# Substitutions in a minibinder against 5-formyltetrahydrofolate cyclo-ligase

The target is 5-formyltetrahydrofolate cyclo-ligase from Bacillaceae.

Target sequence: MDSKETLRNKMKKKLSSLSLEEKIEIEKTLYNHLFSSTNWKQADVIATTISKGIEWDTGPIIENAWKQGKQIALPKCYPEKADLKFYTFESYEQLETVYYGLLEPAPDKTVLITPEQIDLVLVPGLVFDQKRFRVGHGGGYYDRFLAHYTGDTMSLASVNQIIDTIPVESFDIPVDQLITNDQKKPSL

Starting binder sequence: DRRFVPEIARKLSNVYGVTLAKIPSDNPNSDRYRLTYLGNEHDFYASEFDTPEDFAEYIAALAR

Modelled complex:
């Protein structure tokens, strides 16, 4: 069984090798399946991220949410207690550049949202297994957050990101649903 | 060279809770570092990052 680090490296290479056109086509299917899901339709407050690099683009997801009258929450790290806190995101003007082009919610322009207020968390990940466990970028913030979050969770995963089994540790928490680009099995 | 690696790690240490240590390198053309992040260790060669922005994003991605 490959280590989590080996799985991350292999998947980063695979995702970075996608052409722009391939990536857009996968994203189109992921968005269609996400927006058709019951948990998306029923959610009023959705936590997500601002995507970067090889990640599936969250811009169209945020725009769809806003068009539907839904609220978006974005995370900020607080390393002292290893905590993720989520803040309202109503406009790209509420982001601030930290260092080297990194974007975060500006605390003086946003409002803290408690975990109990979030109906759906879109959890980022690189590799997933058939039991919906994930390998993320390696920081562990989402597993810590998910330990006390009781609402719905989803991740977007192309079929190439799903393997039979990942090495799972006691603190790892699976997501409730994977939204995939498989036409026969759009979610897992 | 990649002097931006320790500079960026220092600047982002309080934002993301990272610490950086230089470790022995078996590659004579690149320094090697250990990044510690919430008790996890990530070893890498400085040469893996072409720009300061690439390294800053690597650190930020650990929160995702």
């Amino acid at each position: 069984m490959d280590s989590k680090e080996t799985l991350r490296n292999k998947m980063k290479k695979k995702l970075s090798s996608l052409s722009l056109e391939e990536k857009i086509e996968i994203e189109k299917t992921l968005y269609n399946h996400l927006f058709s899901s019951t948990n998306w339709k029923q959610a009023d407050v959705i936590a997500t991220t601002i995507s970067k690099g090889i990640e599936w683009d969250t811009g169209p997801i945020i725009e769809n949410a806003w068009k539907q009258g839904k609220q978006i929450a974005l995370p900020k790290c607080y390393p002292e207690k290893a905590d993720l806190k989520f803040y309202t995101f109503e406009s790209y003007e509420q982001l601030e550049t930290v260092y080297y082009g990194l974007l975060e919610p500006a605390p003086d322009k946003t409002v803290l949202i408690t975990p109990e207020q979030i109906d759906l968390v879109l959890v980022p990940g690189l590799v997933f297994d058939q039991k919906r466990f994930r390998v993320g970028h390696g920081g562990g913030y989402y597993d810590r957050f998910l330990a006390h979050y009781t609402g719905d969770t989803m991740s977007l995963a192309s079929v190439n990101q799903i393997i039979d089994t990942i090495p799972v540790e006691s603190f790892d928490i699976p997501v409730d649903q994977l939204i995939t680009n498989d036409q026969k099995k759009p979610s897992l | 060279d990649r002097r931006f690696v320790p500079e960026i790690a220092r600047k982002l240490s309080n934002v993301y809770g990272v610490t950086l240590a230089k470790i022995p390198s078996d590659n004579p053309n690149s320094d090697r570092y250990r990044l510690t992040y919430l008790g996890n260790e990530h070893d890498f060669y400085a040469s893996e990052f072409d720009t300061p922005e690439d390294f800053a994003e690597y650190i930020a991605a650990l929160a995702r």

All structures and binding outcomes here are computed, and none has been checked by experiment.

## Round 1: Ala61Leu

Within the binder, the Ala61Leu substitution increases predicted affinity for the target. Ala61, in helix 2, touches target His137, while leucine reaches Glu55 as well, probably filling spare room. Nearby, binder Glu57 and Arg64 gain hydrogen bonds to the target backbone at Gly53 and Ile50, respectively. This variant becomes the parent, the best design so far and the basis for the next substitution.

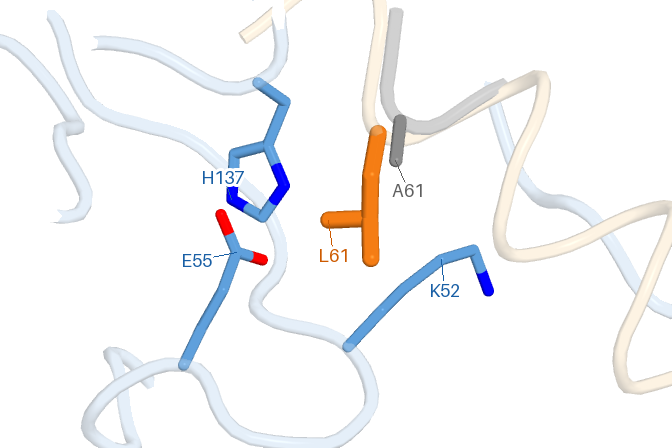
Ala61Leu, with the old side chain in gray, the new one in orange and target Lys52, Glu55 and His137 in blue. In every panel, a dashed line is a polar contact in that particular model; some don't hold up in repeat predictions, and the text doesn't count them.

## Round 2: Ala63Phe

As for Ala63Phe, the binder is predicted to end up binding far worse. Ala63, at the end of helix 2, starts out against target Tyr141. With phenylalanine, the binder can no longer be placed reliably on the target, perhaps because a ring does not fit where a methyl group did. The parent keeps Ala63.

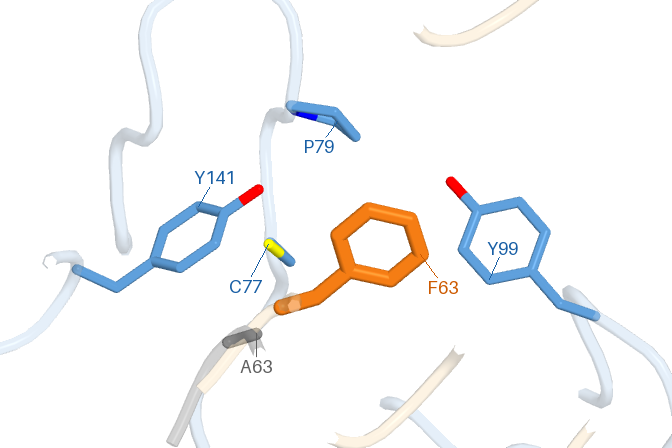
Ala63Phe with target Cys77, Pro79, Tyr99 and Tyr141.

## Round 3: Arg64His

Incorporating Arg64His is expected to boost affinity. The binder's terminal arginine lies against target Thr49, Glu55, Pro124 and His137, forming a salt bridge with Glu55 and a hydrogen bond to the Ile50 backbone. Histidine keeps the packing but trades those polar links for a hydrogen bond to Glu55. A compact polar ring may suit this pocket better than a long, flexible charged chain, even at the price of a salt bridge. His64 is carried forward.

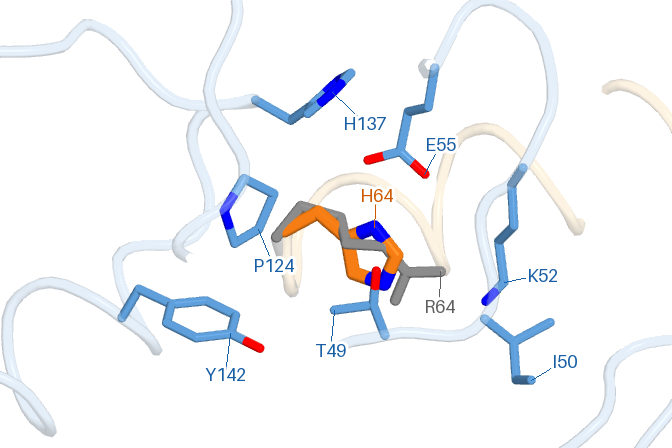
Arg64His among target Thr49, Ile50, Lys52, Glu55, Pro124, His137 and Tyr142.

## Round 4: Leu62His

If Leu62His is engineered into this binder, the target is predicted to find it a far looser partner. Leu62, in helix 2, rests on target Gly138, and its backbone hydrogen-bonds to that of Gly139. The histidine variant yields no trustworthy bound arrangement. Glycines allow a close approach to the backbone, and a polar ring may be a poor replacement for leucine at such short range. Leu62 stays.

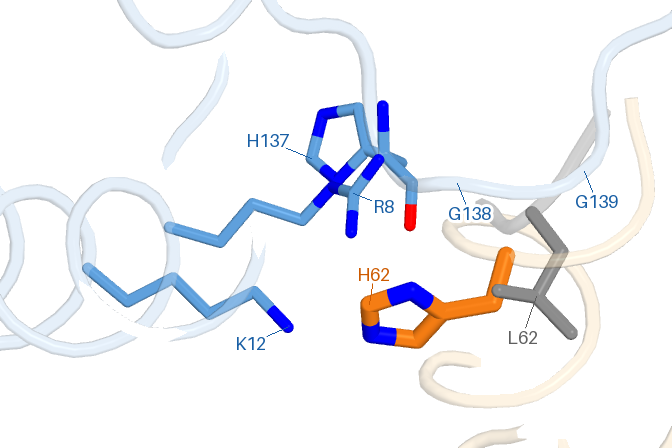
Leu62His laid onto the parent's pose, with target Arg8, Lys12, His137, Gly138 and Gly139.

## Round 5: Tyr37Trp

Against the parent, the Tyr37Trp variant roughly ties on predicted affinity. Tyr37, in strand 2, contacts target Gly139 and Tyr141. Tryptophan covers Gly138 and Gly139 instead and hydrogen-bonds to the Gly138 backbone. Meanwhile, binder His42 and Leu62 lose their hold on that same glycine, so gains and losses may cancel. The parent is unchanged.

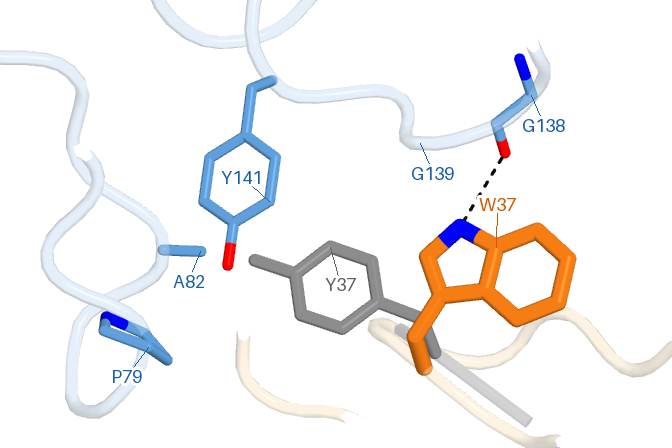
Tyr37Trp with target Pro79, Ala82, Gly138, Gly139 and Tyr141.

## Round 6: Ile8Val

The Ile8Val change raises the binder's computed affinity. Both residues lean on target Tyr100 from helix 1, so the contacts do not explain the gain. Valine is similarly branched but one carbon smaller, and may simply sit more comfortably against the ring. Val8 joins the parent.

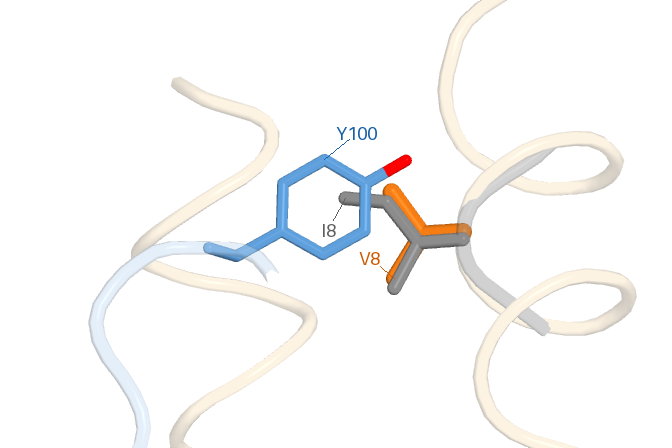
Ile8Val beside target Tyr100.

## Round 7: Ala60Leu

With Ala60Leu, the binder ends up binding worse in the prediction. Alanine at this helix 2 position already meets target Lys52 and Leu102. Leucine finds no new partner, and binder His64 loses touch with target His137, suggesting that the added bulk nudges the end of the helix. The substitution is dropped.

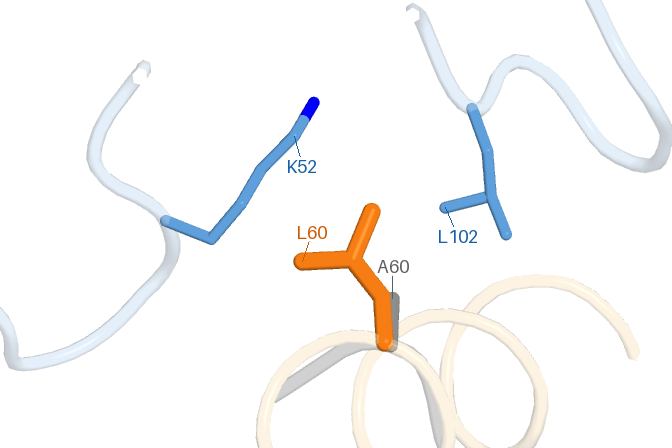
Ala60Leu with target Lys52 and Leu102.

## Round 8: Leu61Phe

Incorporating Leu61Phe is predicted to reduce affinity sharply. From helix 2, phenylalanine meets the same target residues as leucine: Lys52, Glu55 and His137. In helix 1, binder Tyr16 gains contact with target Leu102, while binder Val15 parts from target Tyr99. These shifts hardly explain so large a loss, but the site plausibly has room for more than alanine and less than a rigid aromatic ring. Leu61 is retained.

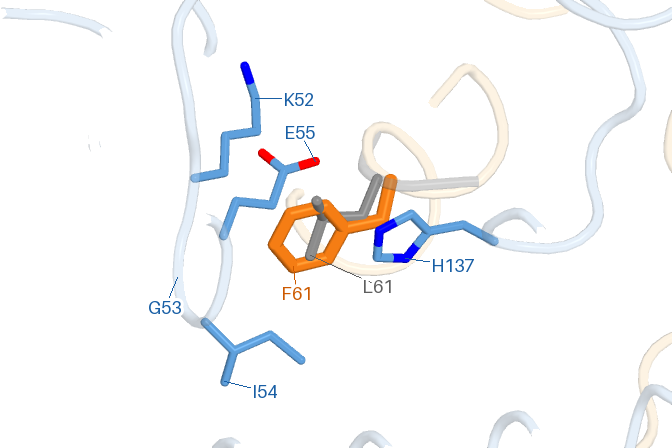
Leu61Phe with target Lys52, Gly53, Ile54, Glu55 and His137.

## Round 9: Ala60Tyr

If Ala60Tyr is built into the binder, the target is expected to find it a looser partner. Tyrosine touches target Lys52 and Leu102, just as alanine does, but contacts away from helix 2 rearrange. Binder Tyr16 picks up target Leu102 and Glu104 while losing its backbone hydrogen bond to target Tyr141, and binder His42 leaves target Gly138 to bond with Glu5. Together with the leucine result, this suggests that position 60 needs to be small. Ala60 stays.

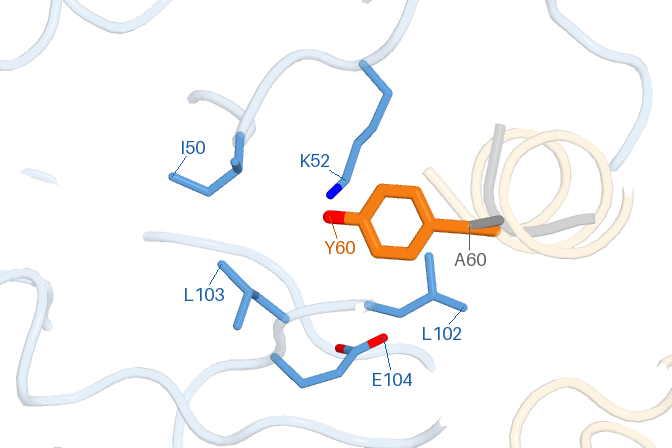
Ala60Tyr with target Ile50, Lys52, Leu102, Leu103 and Glu104.

## Round 10: Arg10Ala

Compared with the parent, the Arg10Ala variant comes out about level on modelled affinity. Neither residue at this helix 1 position makes lasting contact with the target, which probably explains why removing a long charged side chain matters so little. The parent keeps Arg10.

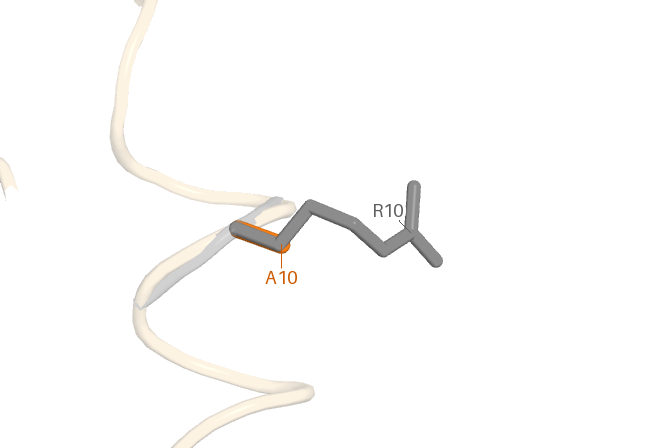
Arg10Ala, with no target residue close enough to be drawn.

## Round 11: Ala56Leu

Within the binder, Ala56Leu greatly decreases predicted affinity. Ala56, in helix 2, sits against target Tyr100, which binder Val8 and Lys11 also touch. With leucine, no dependable model of the complex emerges. Alanine probably leaves space for the target's ring to settle against both helices, space that leucine would take away. Ala56 remains.

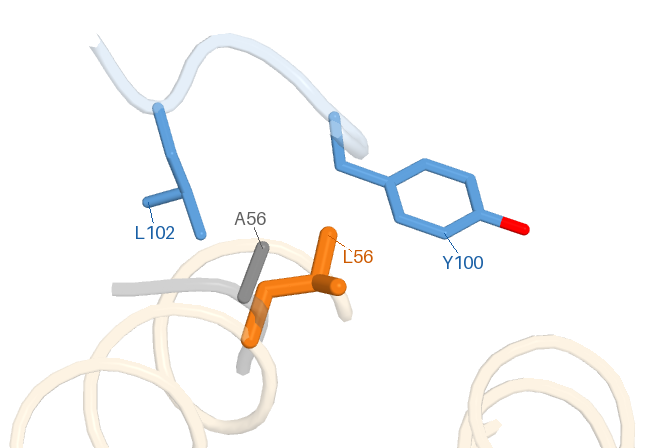
Ala56Leu with target Tyr100 and Leu102.

## Round 12: Tyr37Met

As for Tyr37Met, the binder is predicted to end up binding better. Methionine preserves the strand 2 contacts with target Gly139 and Tyr141. Binder Ala63 regains contact with Tyr141, and binder His64 exchanges target His137 for Lys52. A slim, flexible side chain may let its neighbors settle in a way that neither tyrosine nor tryptophan allows. Met37 is carried forward.

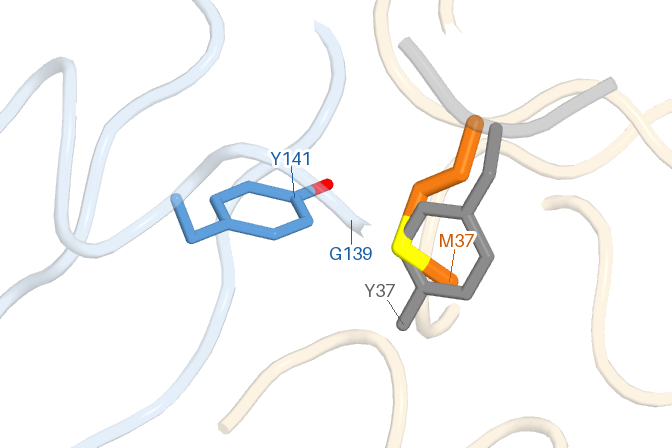
Tyr37Met with target Gly139 and Tyr141.

## Round 13: His42Gln

Incorporating His42Gln is not expected to alter affinity appreciably. His42, in strand 3, touches target Gly138 and hydrogen-bonds to its backbone. Glutamine gives up the packing but keeps the bond, so its amide appears to be an adequate stand-in for the polar ring. With no clear gain, His42 stays.

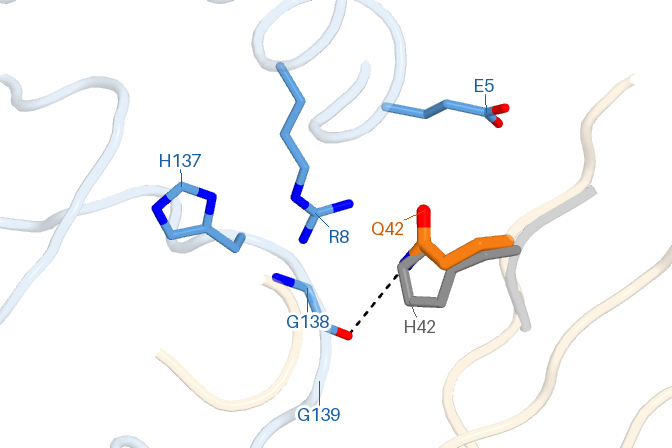
His42Gln with target Glu5, Arg8, His137, Gly138 and Gly139.

## Round 14: Lys11Phe

If Lys11Phe is engineered into the binder, the target is predicted to find it much the same partner. Lys11, in helix 1, lies along target Tyr99 and Tyr100, and so does phenylalanine. The hydrocarbon stretch of lysine may already provide the surface these rings need. The parent keeps Lys11.

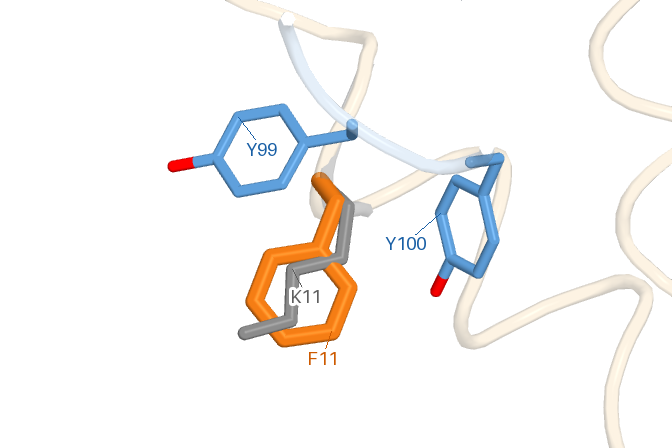
Lys11Phe with target Tyr99 and Tyr100.

## Round 15: Val15Met

Against the parent, the Val15Met variant essentially ties on computed affinity. Val15, in helix 1, contacts target Val98 and Tyr99. The longer methionine keeps Val98 but swaps Tyr99 for Glu104, to which binder Tyr16 also gains a hydrogen bond. The trade appears to be even, and Val15 is retained.

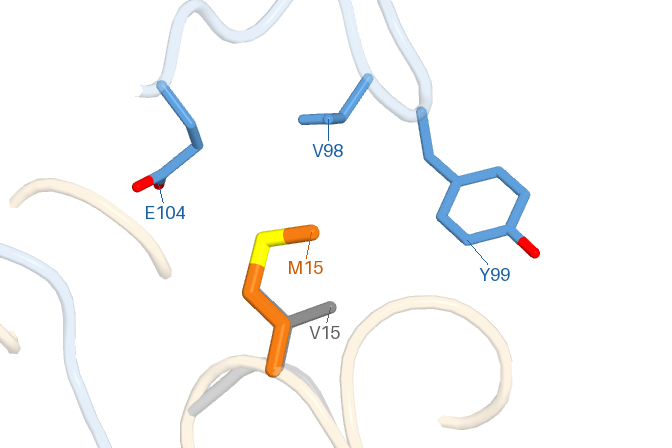
Val15Met with target Val98, Tyr99 and Glu104.

## Round 16: Asn14Phe

The Asn14Phe change leaves the binder's predicted affinity about where it was. Both side chains only graze target Pro79 from helix 1, so the position is probably too peripheral for a hydrophobic ring to bury useful surface. The substitution is not kept.

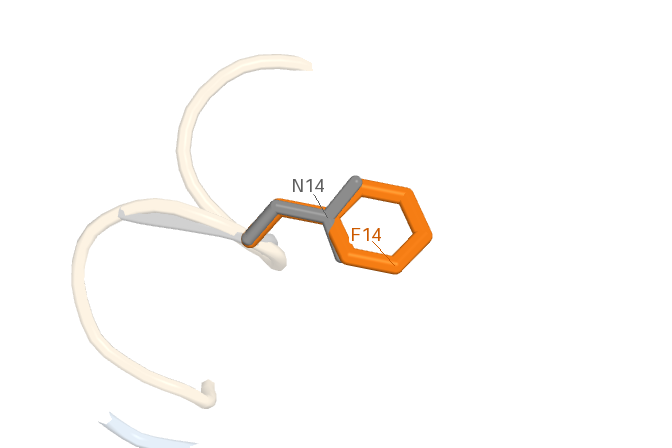
Asn14Phe, with no target residue near enough to appear.

## Round 17: Lys11Arg

With Lys11Arg, the binder is expected to bind about as well as before. Arginine keeps the positive charge and the helix 1 contacts with target Tyr99 and Tyr100. Since lysine, phenylalanine and arginine fare alike, charge seems unimportant here. Lys11 stays.

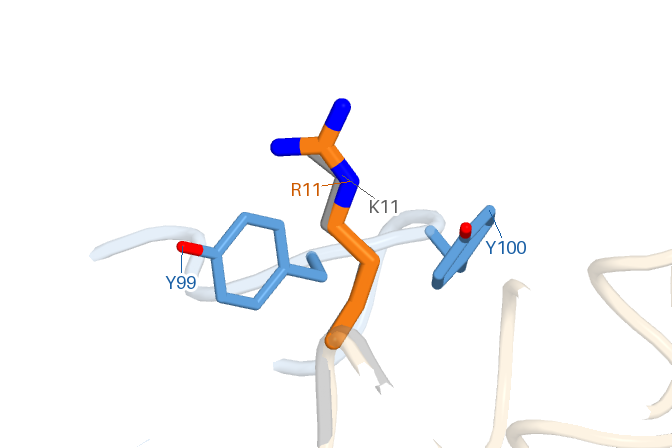
Lys11Arg with target Tyr99 and Tyr100.

## The final design: Ile8Val/Tyr37Met/Ala61Leu/Arg64His

The best design of the series carries Ile8Val/Tyr37Met/Ala61Leu/Arg64His. It is predicted to bind far better than the starting binder, and its interface is modelled with confidence.

Final binder sequence: DRRFVPEVARKLSNVYGVTLAKIPSDNPNSDRYRLTMLGNEHDFYASEFDTPEDFAEYIALLAH

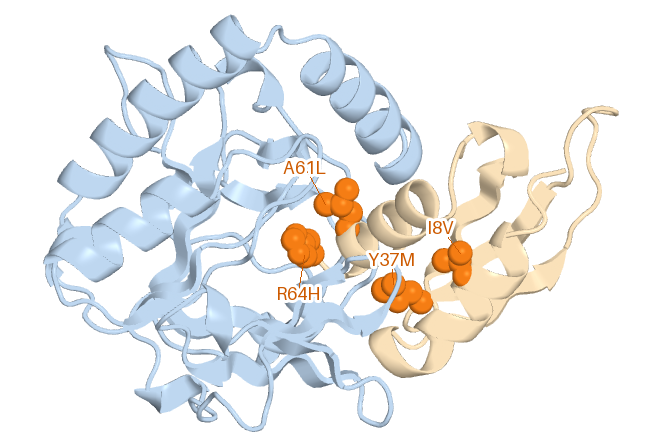
The whole final complex, with the target in pale blue, the binder in pale orange and the side chains that differ from the start as orange spheres.

## What this target wants from a binder

Around target Tyr99, Tyr100 and Leu102, the predictions favor a close fit with compact side chains: valine at binder position 8 and alanine at 56 and 60. Binder Lys11, Leu12 and Val15 also cover this patch, and positions 11 and 15 accept the alternatives tried without benefit.

Around target Lys52, Glu55 and His137, the favored residues are a medium aliphatic leucine at binder position 61 and a compact, hydrogen-bonding histidine at 64. Along the target stretch from Gly138 to Tyr141, they are flexible methionine at binder position 37, leucine at 62 and alanine at 63, with either histidine or glutamine at 42 bonding to the target backbone.

Above all, the predictions argue against overfilling helix 2 with bulky residues at 56, 60 or 63 or an aromatic ring at 61, and against a polar ring at 62. Substitutions at binder positions 10 and 14, which lie off the interface or at its edge, bring no predicted gain.